Biochemist: The target is the anti-sigma B factor antagonist of Pseudidiomarina aestuarii, or possibly one domain of it. Its sequence is: MAATATWSPQEDATVIALSGPLDRNSVPALWQERAKWLAGEGDLTLHLADVEKVDSAGVALLIQAQKILKQQRRTLKLQQANRQLRAIVEVSGVADLLNFND

The binder is a nanobody, numbered sequentially along its chain, and it starts as: EVQLQESGGGLVQAGGSLRLSCAASGSILSINSVGWYRQAPGKQREVVAVILTSGSTRYVDSVKGRFTISRDNAKNTVYLQMNSLKPEDTAVYYCNVLRFSIFAPDEWGKGTLVTVSS

Structure prediction before any mutation:
């Protein structure tokens, strides 16, 4: 498994793919680059198909990204979230804070 | 810093029961939402049950009706009662707090192995 999380622009300029783990070890570095992967105007889609392991730090990153975009009157959409991410969000009672848009 | 200690695992026949315990120093388990997680060989760690600070409990579908999470604040301990165990429940089980913090370090304990034989 990859030890670092990465992000990459997609053909659709409104879509950023995240890859690798979204956990306590990888999330701080990805968060430090948030100005880059949250850049732009309008709604942003995070494509999560290549995200591996997820813990509560990964969920926190998504919630904070959503807060930033909301302050800019933008919507964060999440695509292809794996089962681990969906389970943490559901059992933690924070599902209403995120927009799963497959 | 804080160490979480899981115990109560073992070998059990399908259909059997086990009760896992999660202990920590201080009041960390009584003032936070706490989750039980499991990691089967070759798979990623996944949450199975959570007890919120409100006392509300939530479960993933695969364990609903079979597992019960509970908290004893006087003992600073969280439990996972596992009934009607299946071979697919075989995993190392971990407890941890749910803090939803980008920067707060969460350290995992060693876990406790549960093996369910068919």
């Amino acid at each position: 498994m990859a030890a670092t999380a990465t992000w990459s622009p997609q053909e659709d300029a409104t879509v950023i793919a995240l890859s690798g783990p979204l956990d306590r070890n990888s999330v701080p570095a990805l968060w430090q680059e948030r100005a880059k992967w949250l850049a732009g105007e309008g709604d942003l889609t995070l494509h999560l198909a290549d995200v591996e392991k997820v813990d509560s730090a990964g969920v926190a990153l998504l919630i904070q990204a959503q807060k930033i975009l909301k302050q800019q009157r933008r919507t964060l959409k999440l695509q292809q979230a794996n089962r681990q991410l969906r389970a943490i969000v559901e059992v933690s009672g924070v599902a209403d804070l995120l927009n799963f848009n497959d | 810093e804080v160490q979480l200690q899981e115990s109560g695992g073992g070998l059990v026949q399908a259909g059997g029961s086990l009760r896992l315990s999660c202990a920590a120093s201080g009041s960390i388990l009584s003032i936070n939402s706490v989750g039980w997680y499991r990691q089967a060989p070759g798979k990623q760690r996944e949450v199975v049950a959570v007890i919120l600070t409100s006392g509300s409990t939530r479960y993933v579908d695969s364990v609903k009706g079979r597992f019960t999470i509970s908290r004893d604040n006087a003992k600073n301990t969280v439990y996972l009662q596992m009934n009607s165990l299946k071979p697919e429940d075989t995993a190392v089980y971990y407890c941890n707090v749910l803090r939803f913090s980008i920067f707060a370090p969460d350290e995992w304990g060693k876990g406790t192995l549960v093996t369910v034989s068919s």

Where does it sit?

Structural biologist: On a largely helical surface, including target residues V27 to W31, S56 to Q64 and Q84 to V94, with loop residues R24 and N25 alongside. All structures and outcomes here, including any effect on binding, are computed predictions rather than measurements.

Biochemist: Each round mutates the nanobody and is compared with the reference, the best design so far. What does L98->F in CDR3 do?

Structural biologist: L98 only grazes target S92. The variant is inferior by the score, and its pose is uncertain. A rigid aromatic ring may be hard to accommodate there.

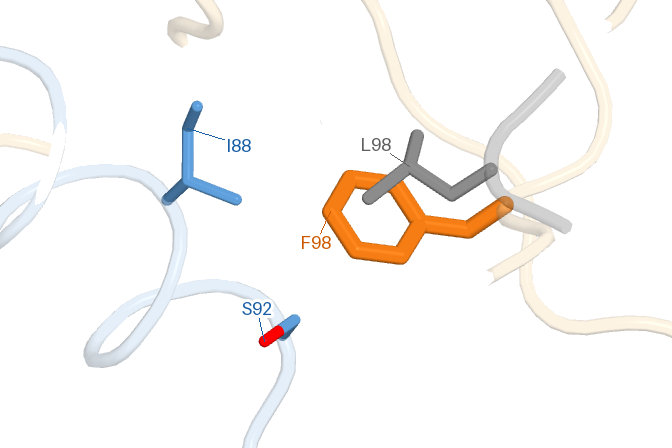
L98->F near target I88 and S92, with the old side chain gray, the new one orange and target residues blue. Only one of the repeated predictions is pictured each time, with dashes for its possible hydrogen bonds; the text goes by what most predictions agree on, which may be fewer bonds.

Biochemist: And S101->I + I102->F, further along CDR3?

Structural biologist: S101 brushes target A57 and A60, while I102 nestles against target V27, W31, A60, L61 and Q64. This pair is far inferior by the score, with no dependable placement. Both side chains grow, so crowding is plausible, but either could be responsible.

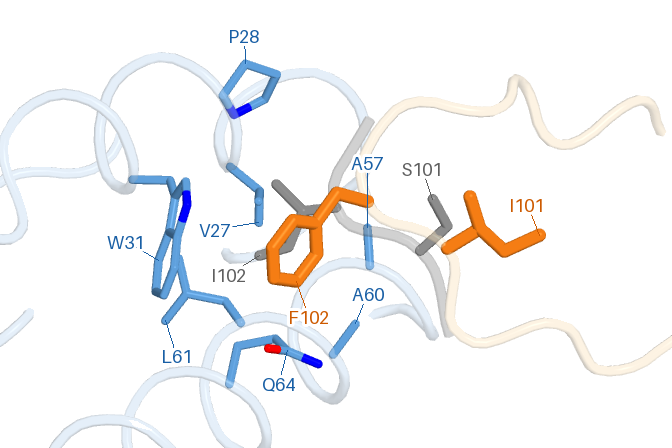
S101->I + I102->F with target V27, W31, A57, A60, L61 and Q64.

Biochemist: What about F100->I + I102->P + F103->S?

Structural biologist: F100 lies against target S56, V59 and S92, I102 occupies its mostly hydrophobic patch, and F103 covers target P28 and W31. By the score, the result is far inferior. No reliable complex emerges, perhaps because three nonpolar contacts change while proline constrains the loop.

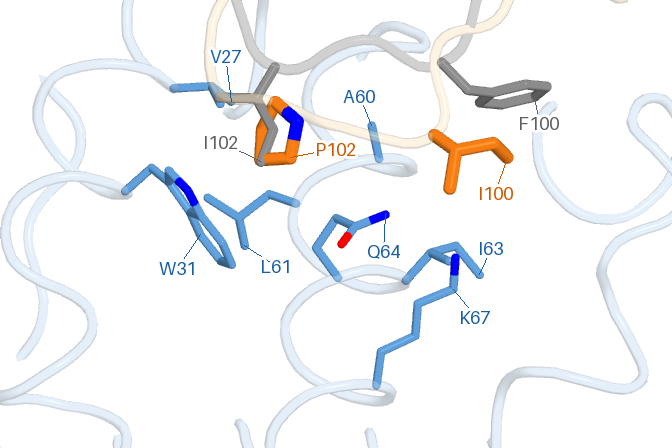
F100->I and I102->P with target V27, W31, A60, L61, I63 and Q64.

Biochemist: How does V50->F fare in CDR2?

Structural biologist: V50 rests on target V91. Phenylalanine is far inferior by the score and leaves the docking unresolved. I infer that two valines meet closely here, with little room for a ring.

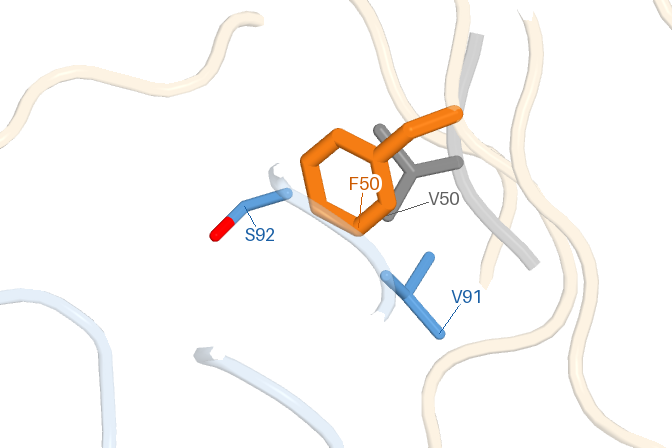
V50->F beside target V91 and S92.

Biochemist: What happens with I102->V?

Structural biologist: The isoleucine touches target V27, W31, A60, L61 and Q64. Shortening it gives a design that is inferior by the score, without a trustworthy pose. Valine has just one carbon fewer, which suggests that the patch needs isoleucine's full reach.

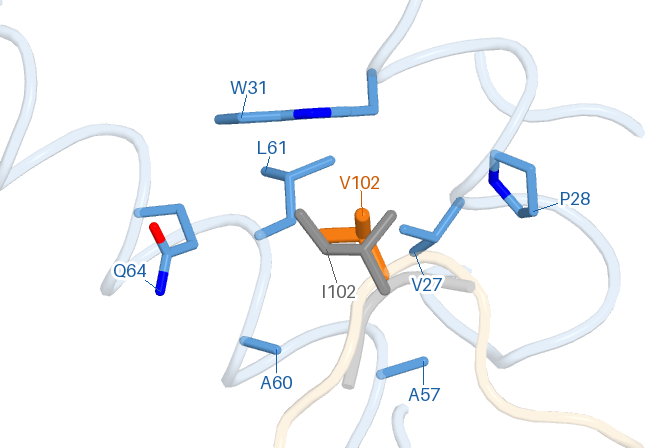
I102->V among target V27, W31, A60, L61 and Q64.

Biochemist: And F100->P alone?

Structural biologist: That replaces the ring lying on target S56, V59 and S92. It comes out far inferior by the score, and the nanobody has no clear placement. Proline reaches less far, restricts the backbone and lacks an amide hydrogen, any of which could unsettle CDR3.

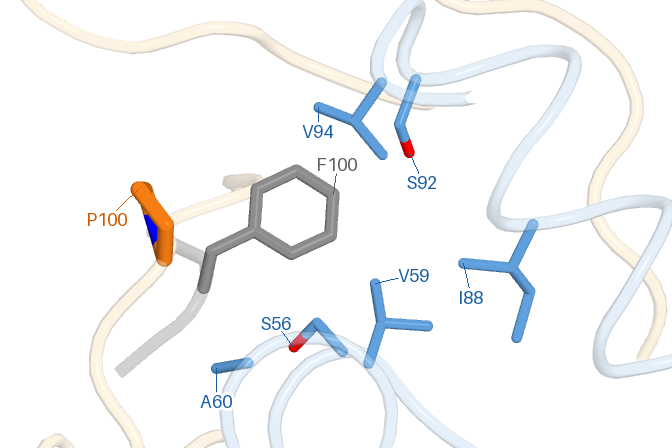
F100->P near target S56, V59, A60 and S92.

Biochemist: What comes of R99->Y + F100->L + E107->T, all in CDR3?

Structural biologist: R99 skims target S56, F100 contacts target S56, V59 and S92, and E107 just reaches target R24. The combination is far superior by the score and becomes the reference. Y99 makes a backbone hydrogen bond to S56, L100 keeps S56 and V59, and T107 stays marginal. Elsewhere, binder R58 gains target G93 and binder F103 leaves target W31. Flexible leucine may let the loop settle more snugly, but no single mutation can take the credit.

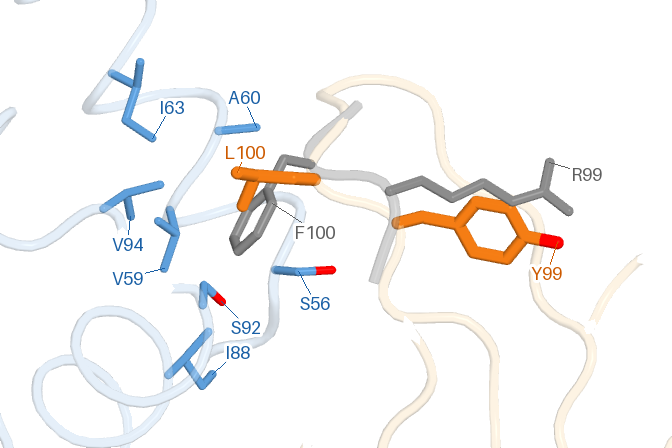
R99->Y and F100->L with target S56, V59, A60, I63 and S92.

Biochemist: From there, Y59->F + L98->A + F103->M?

Structural biologist: Y59 in CDR2 hardly meets target V91, L98 now leans on target S56, and F103 on target P28. The score rates this far inferior, and the pose is doubtful. Alanine could leave a gap where L98 sits, though the other mutations may contribute.

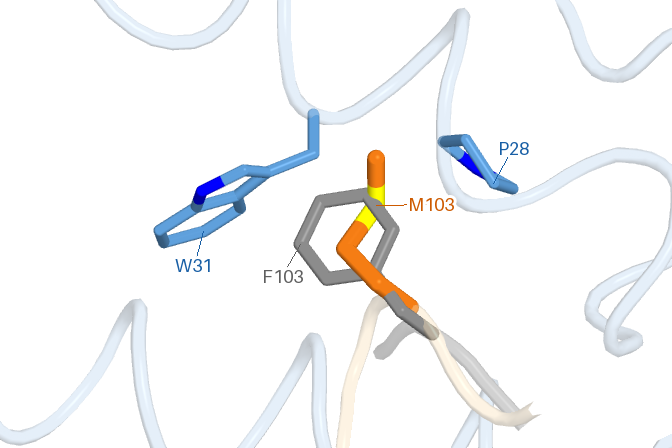
F103->M beside target P28 and W31.

Biochemist: What about Y99->H + D106->T?

Structural biologist: Y99 has its backbone bond to target S56, and D106 in CDR3 lies against target R24. This variant is inferior by the score. H99 keeps the bond, T106 makes a backbone hydrogen bond to R24, and binder L100 gains target V94, but binder P105 loses its own bond to R24. That loss, or removing a negative charge beside the arginine, may outweigh the gains.

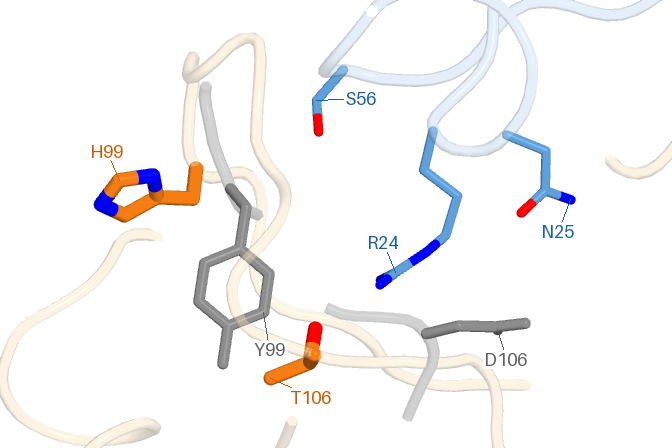
Y99->H + D106->T with target R24, N25 and S56.

Biochemist: How does R58->L in CDR2 do?

Structural biologist: R58 hydrogen-bonds to the backbone of target E90 and lies across target V91 and G93. Leucine proves far inferior by the score, with no convincing pose. It offers nonpolar surface, but probably cannot replace arginine's reach, hydrogen bonding and positive charge near a glutamate.

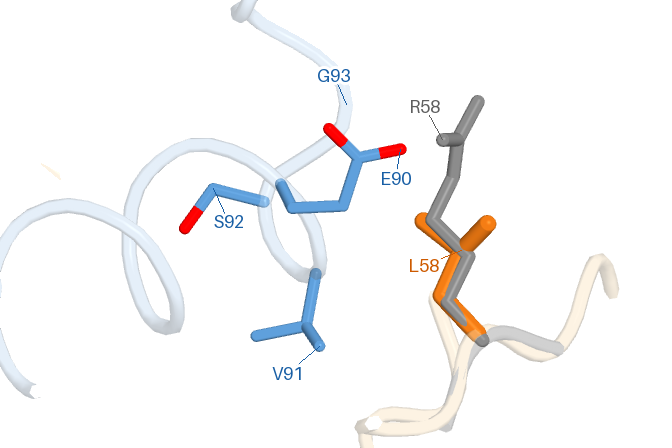
R58->L with target E90, V91, S92 and G93.

Biochemist: And V50->I + F103->N?

Structural biologist: V50 meets target V91, and F103 meets target P28. Together the mutations are far inferior by the score, and the arrangement is uncertain. Crowding at position 50 would agree with the phenylalanine result, but this round cannot separate the two.

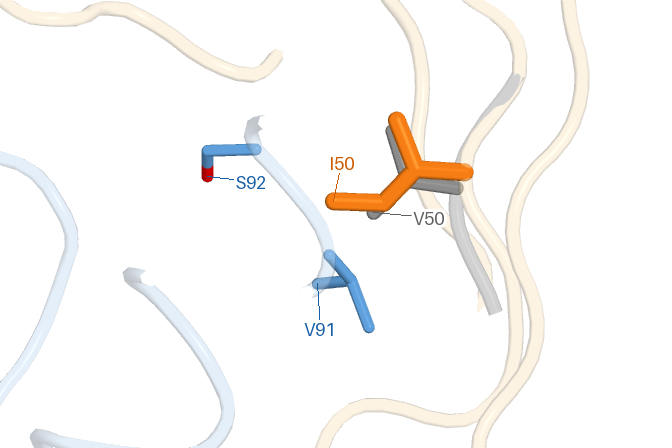
V50->I beside target V91 and S92.

Biochemist: What does V34->M + I102->P + P105->K give?

Structural biologist: V34 in CDR1 has no lasting target contact. I102 fills the patch around target W31 and L61, and P105 in CDR3 makes a backbone hydrogen bond to target R24. The trio is far inferior by the score and yields no reliable docking. Moving a proline could reshape the loop and empty the patch, while lysine might repel R24.

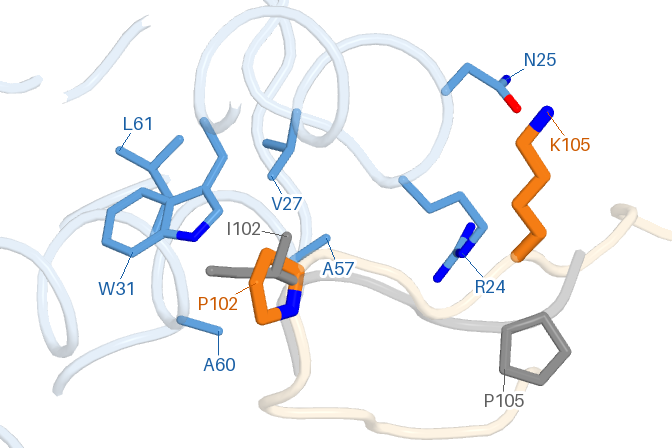
I102->P and P105->K with target R24, N25, V27, W31, A60 and L61.

Biochemist: What about Y59->G?

Structural biologist: Y59 makes only glancing contact with target V91. By the score, the variant is about level, so the reference stays. G59 still grazes V91, although framework R45 loses its backbone hydrogen bond to target Q84. The ring apparently adds little to this interface.

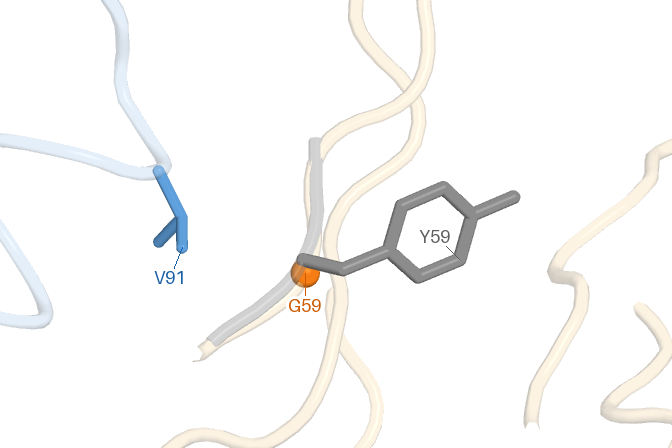
Y59->G near target V91.

Biochemist: And Y99->G?

Structural biologist: Y99 holds the backbone hydrogen bond to target S56. Here glycine is far inferior by the score, and no pose is dependable. A backbone bond needs no particular side chain, so the contact alone doesn't explain this. Histidine preserves that bond, which suggests a substantial side chain keeps the loop in shape.

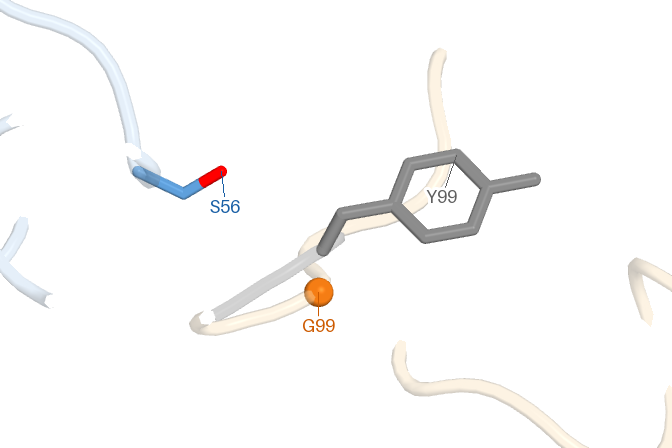
Y99->G beside target S56.

Biochemist: How about P105->W + T107->D?

Structural biologist: P105 bonds through the backbone to target R24, which T107 only brushes. The outcome is far inferior by the score, with the placement in doubt. Exchanging proline for bulky tryptophan may disrupt the turn, and aspartate adds charge near an acidic stretch of the target.

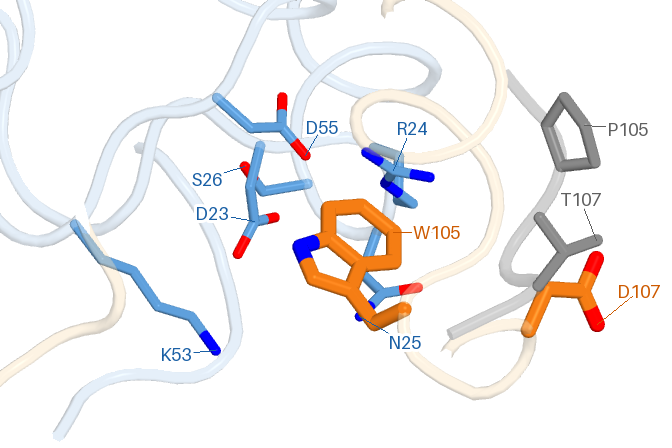
P105->W + T107->D overlaid on the reference's pose, with target D23, R24, N25, S26, K53 and D55.

Biochemist: What does L52->H do in CDR2?

Structural biologist: L52 sits against target S92. Histidine is superior by the score, and this design becomes the reference. H52 keeps the S92 contact and adds a hydrogen bond to the backbone of target V91, while binder D106 gains one to target N25. The imidazole probably suits this edge because it can both pack and satisfy a polar backbone group.

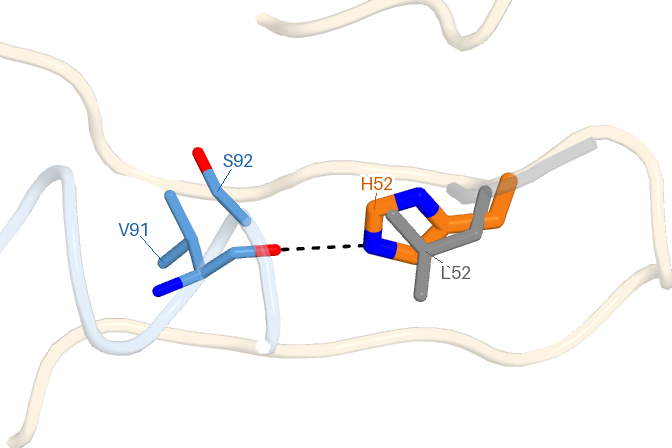
L52->H with target V91 and S92.

Biochemist: And S33->A + F103->N?

Structural biologist: S33 in CDR1 has no persistent target contact, and F103 rests on target P28. The pair is superior by the score and is carried forward as the reference. A33 stays clear of the target and N103 only skims P28, so the contacts don't explain the gain. The ring is evidently dispensable in this background, which points toward V50->I as the problem in the earlier pairing, without proving it.

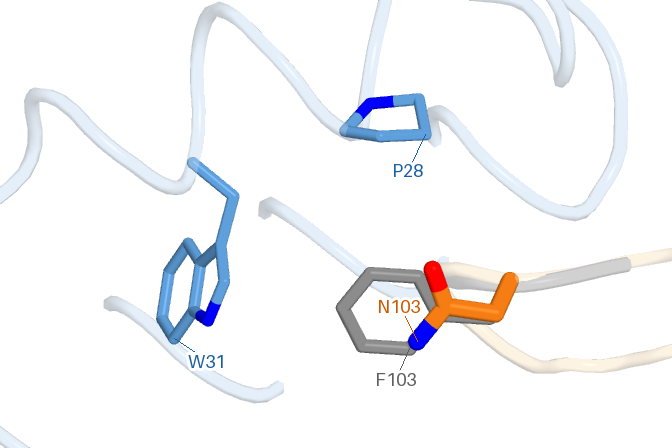
F103->N beside target P28 and W31.

Biochemist: What about S101->G?

Structural biologist: S101 lightly touches target S56, A57 and A60. The score finds glycine inferior. G101 still brushes A57 and A60, while binder L100 picks up target S56 and loses target I63. Extra flexibility may let that leucine slip from its hydrophobic partner.

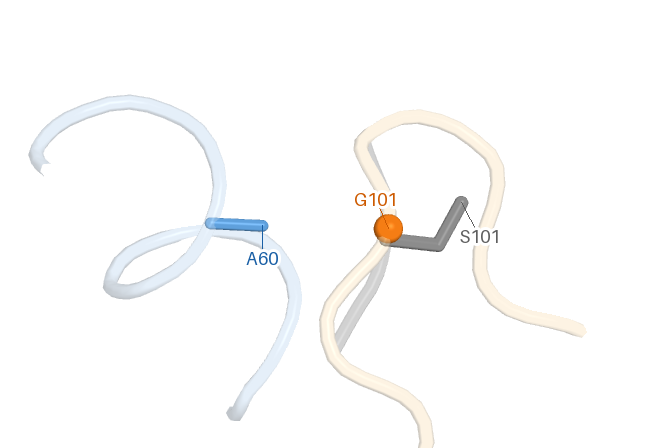
S101->G near target A60.

Biochemist: Which design is best overall?

Structural biologist: The one carrying S33->A + L52->H + R99->Y + F100->L + F103->N + E107->T. It is far superior to the start by the score, and its interface is predicted with confidence. Its sequence is: EVQLQESGGGLVQAGGSLRLSCAASGSILSINAVGWYRQAPGKQREVVAVIHTSGSTRYVDSVKGRFTISRDNAKNTVYLQMNSLKPEDTAVYYCNVLYLSINAPDTWGKGTLVTVSS

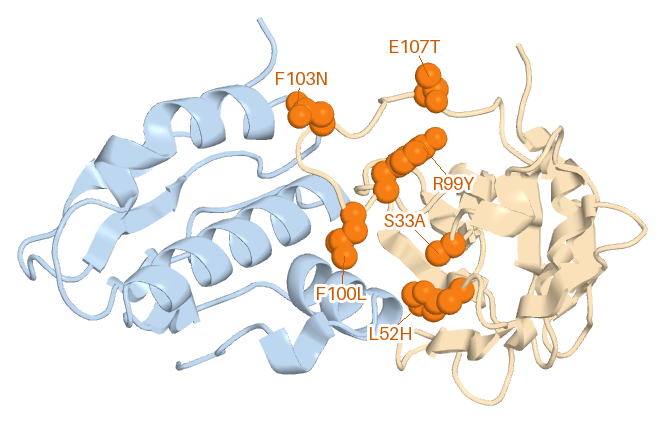
The final complex, with the target pale blue, the binder pale orange and side chains that differ from the start as orange spheres.

Biochemist: So what does this target want from a binder?

Structural biologist: The predictions favor well-fitted aliphatic side chains on its helices. In CDR3, that means I102 against target V27, W31, A60, L61 and Q64, L100 against target V59, A60 and I63, and L98 beside target S92. Binder V50 meets target V91, and framework V47 covers target A87, I88 and V91.

Around these, they favor polar contacts. Binder H52 bonds to the backbone of target V91, and binder R58 forms a salt bridge with target E90 in the final model. Binder Y99 and P105 make backbone hydrogen bonds to target S56 and R24 respectively, and binder D106 lies against R24 while bonding to target N25.

On the binder, they argue against enlarging V50 or L98, shortening I102, replacing R58 with leucine, and putting proline at 100 or glycine at 99 or 101. Replacing P105 or placing proline at 102 also looks unfavorable, though those appear only in combinations. Positions 59 and 103 seem able to do without aromatic rings.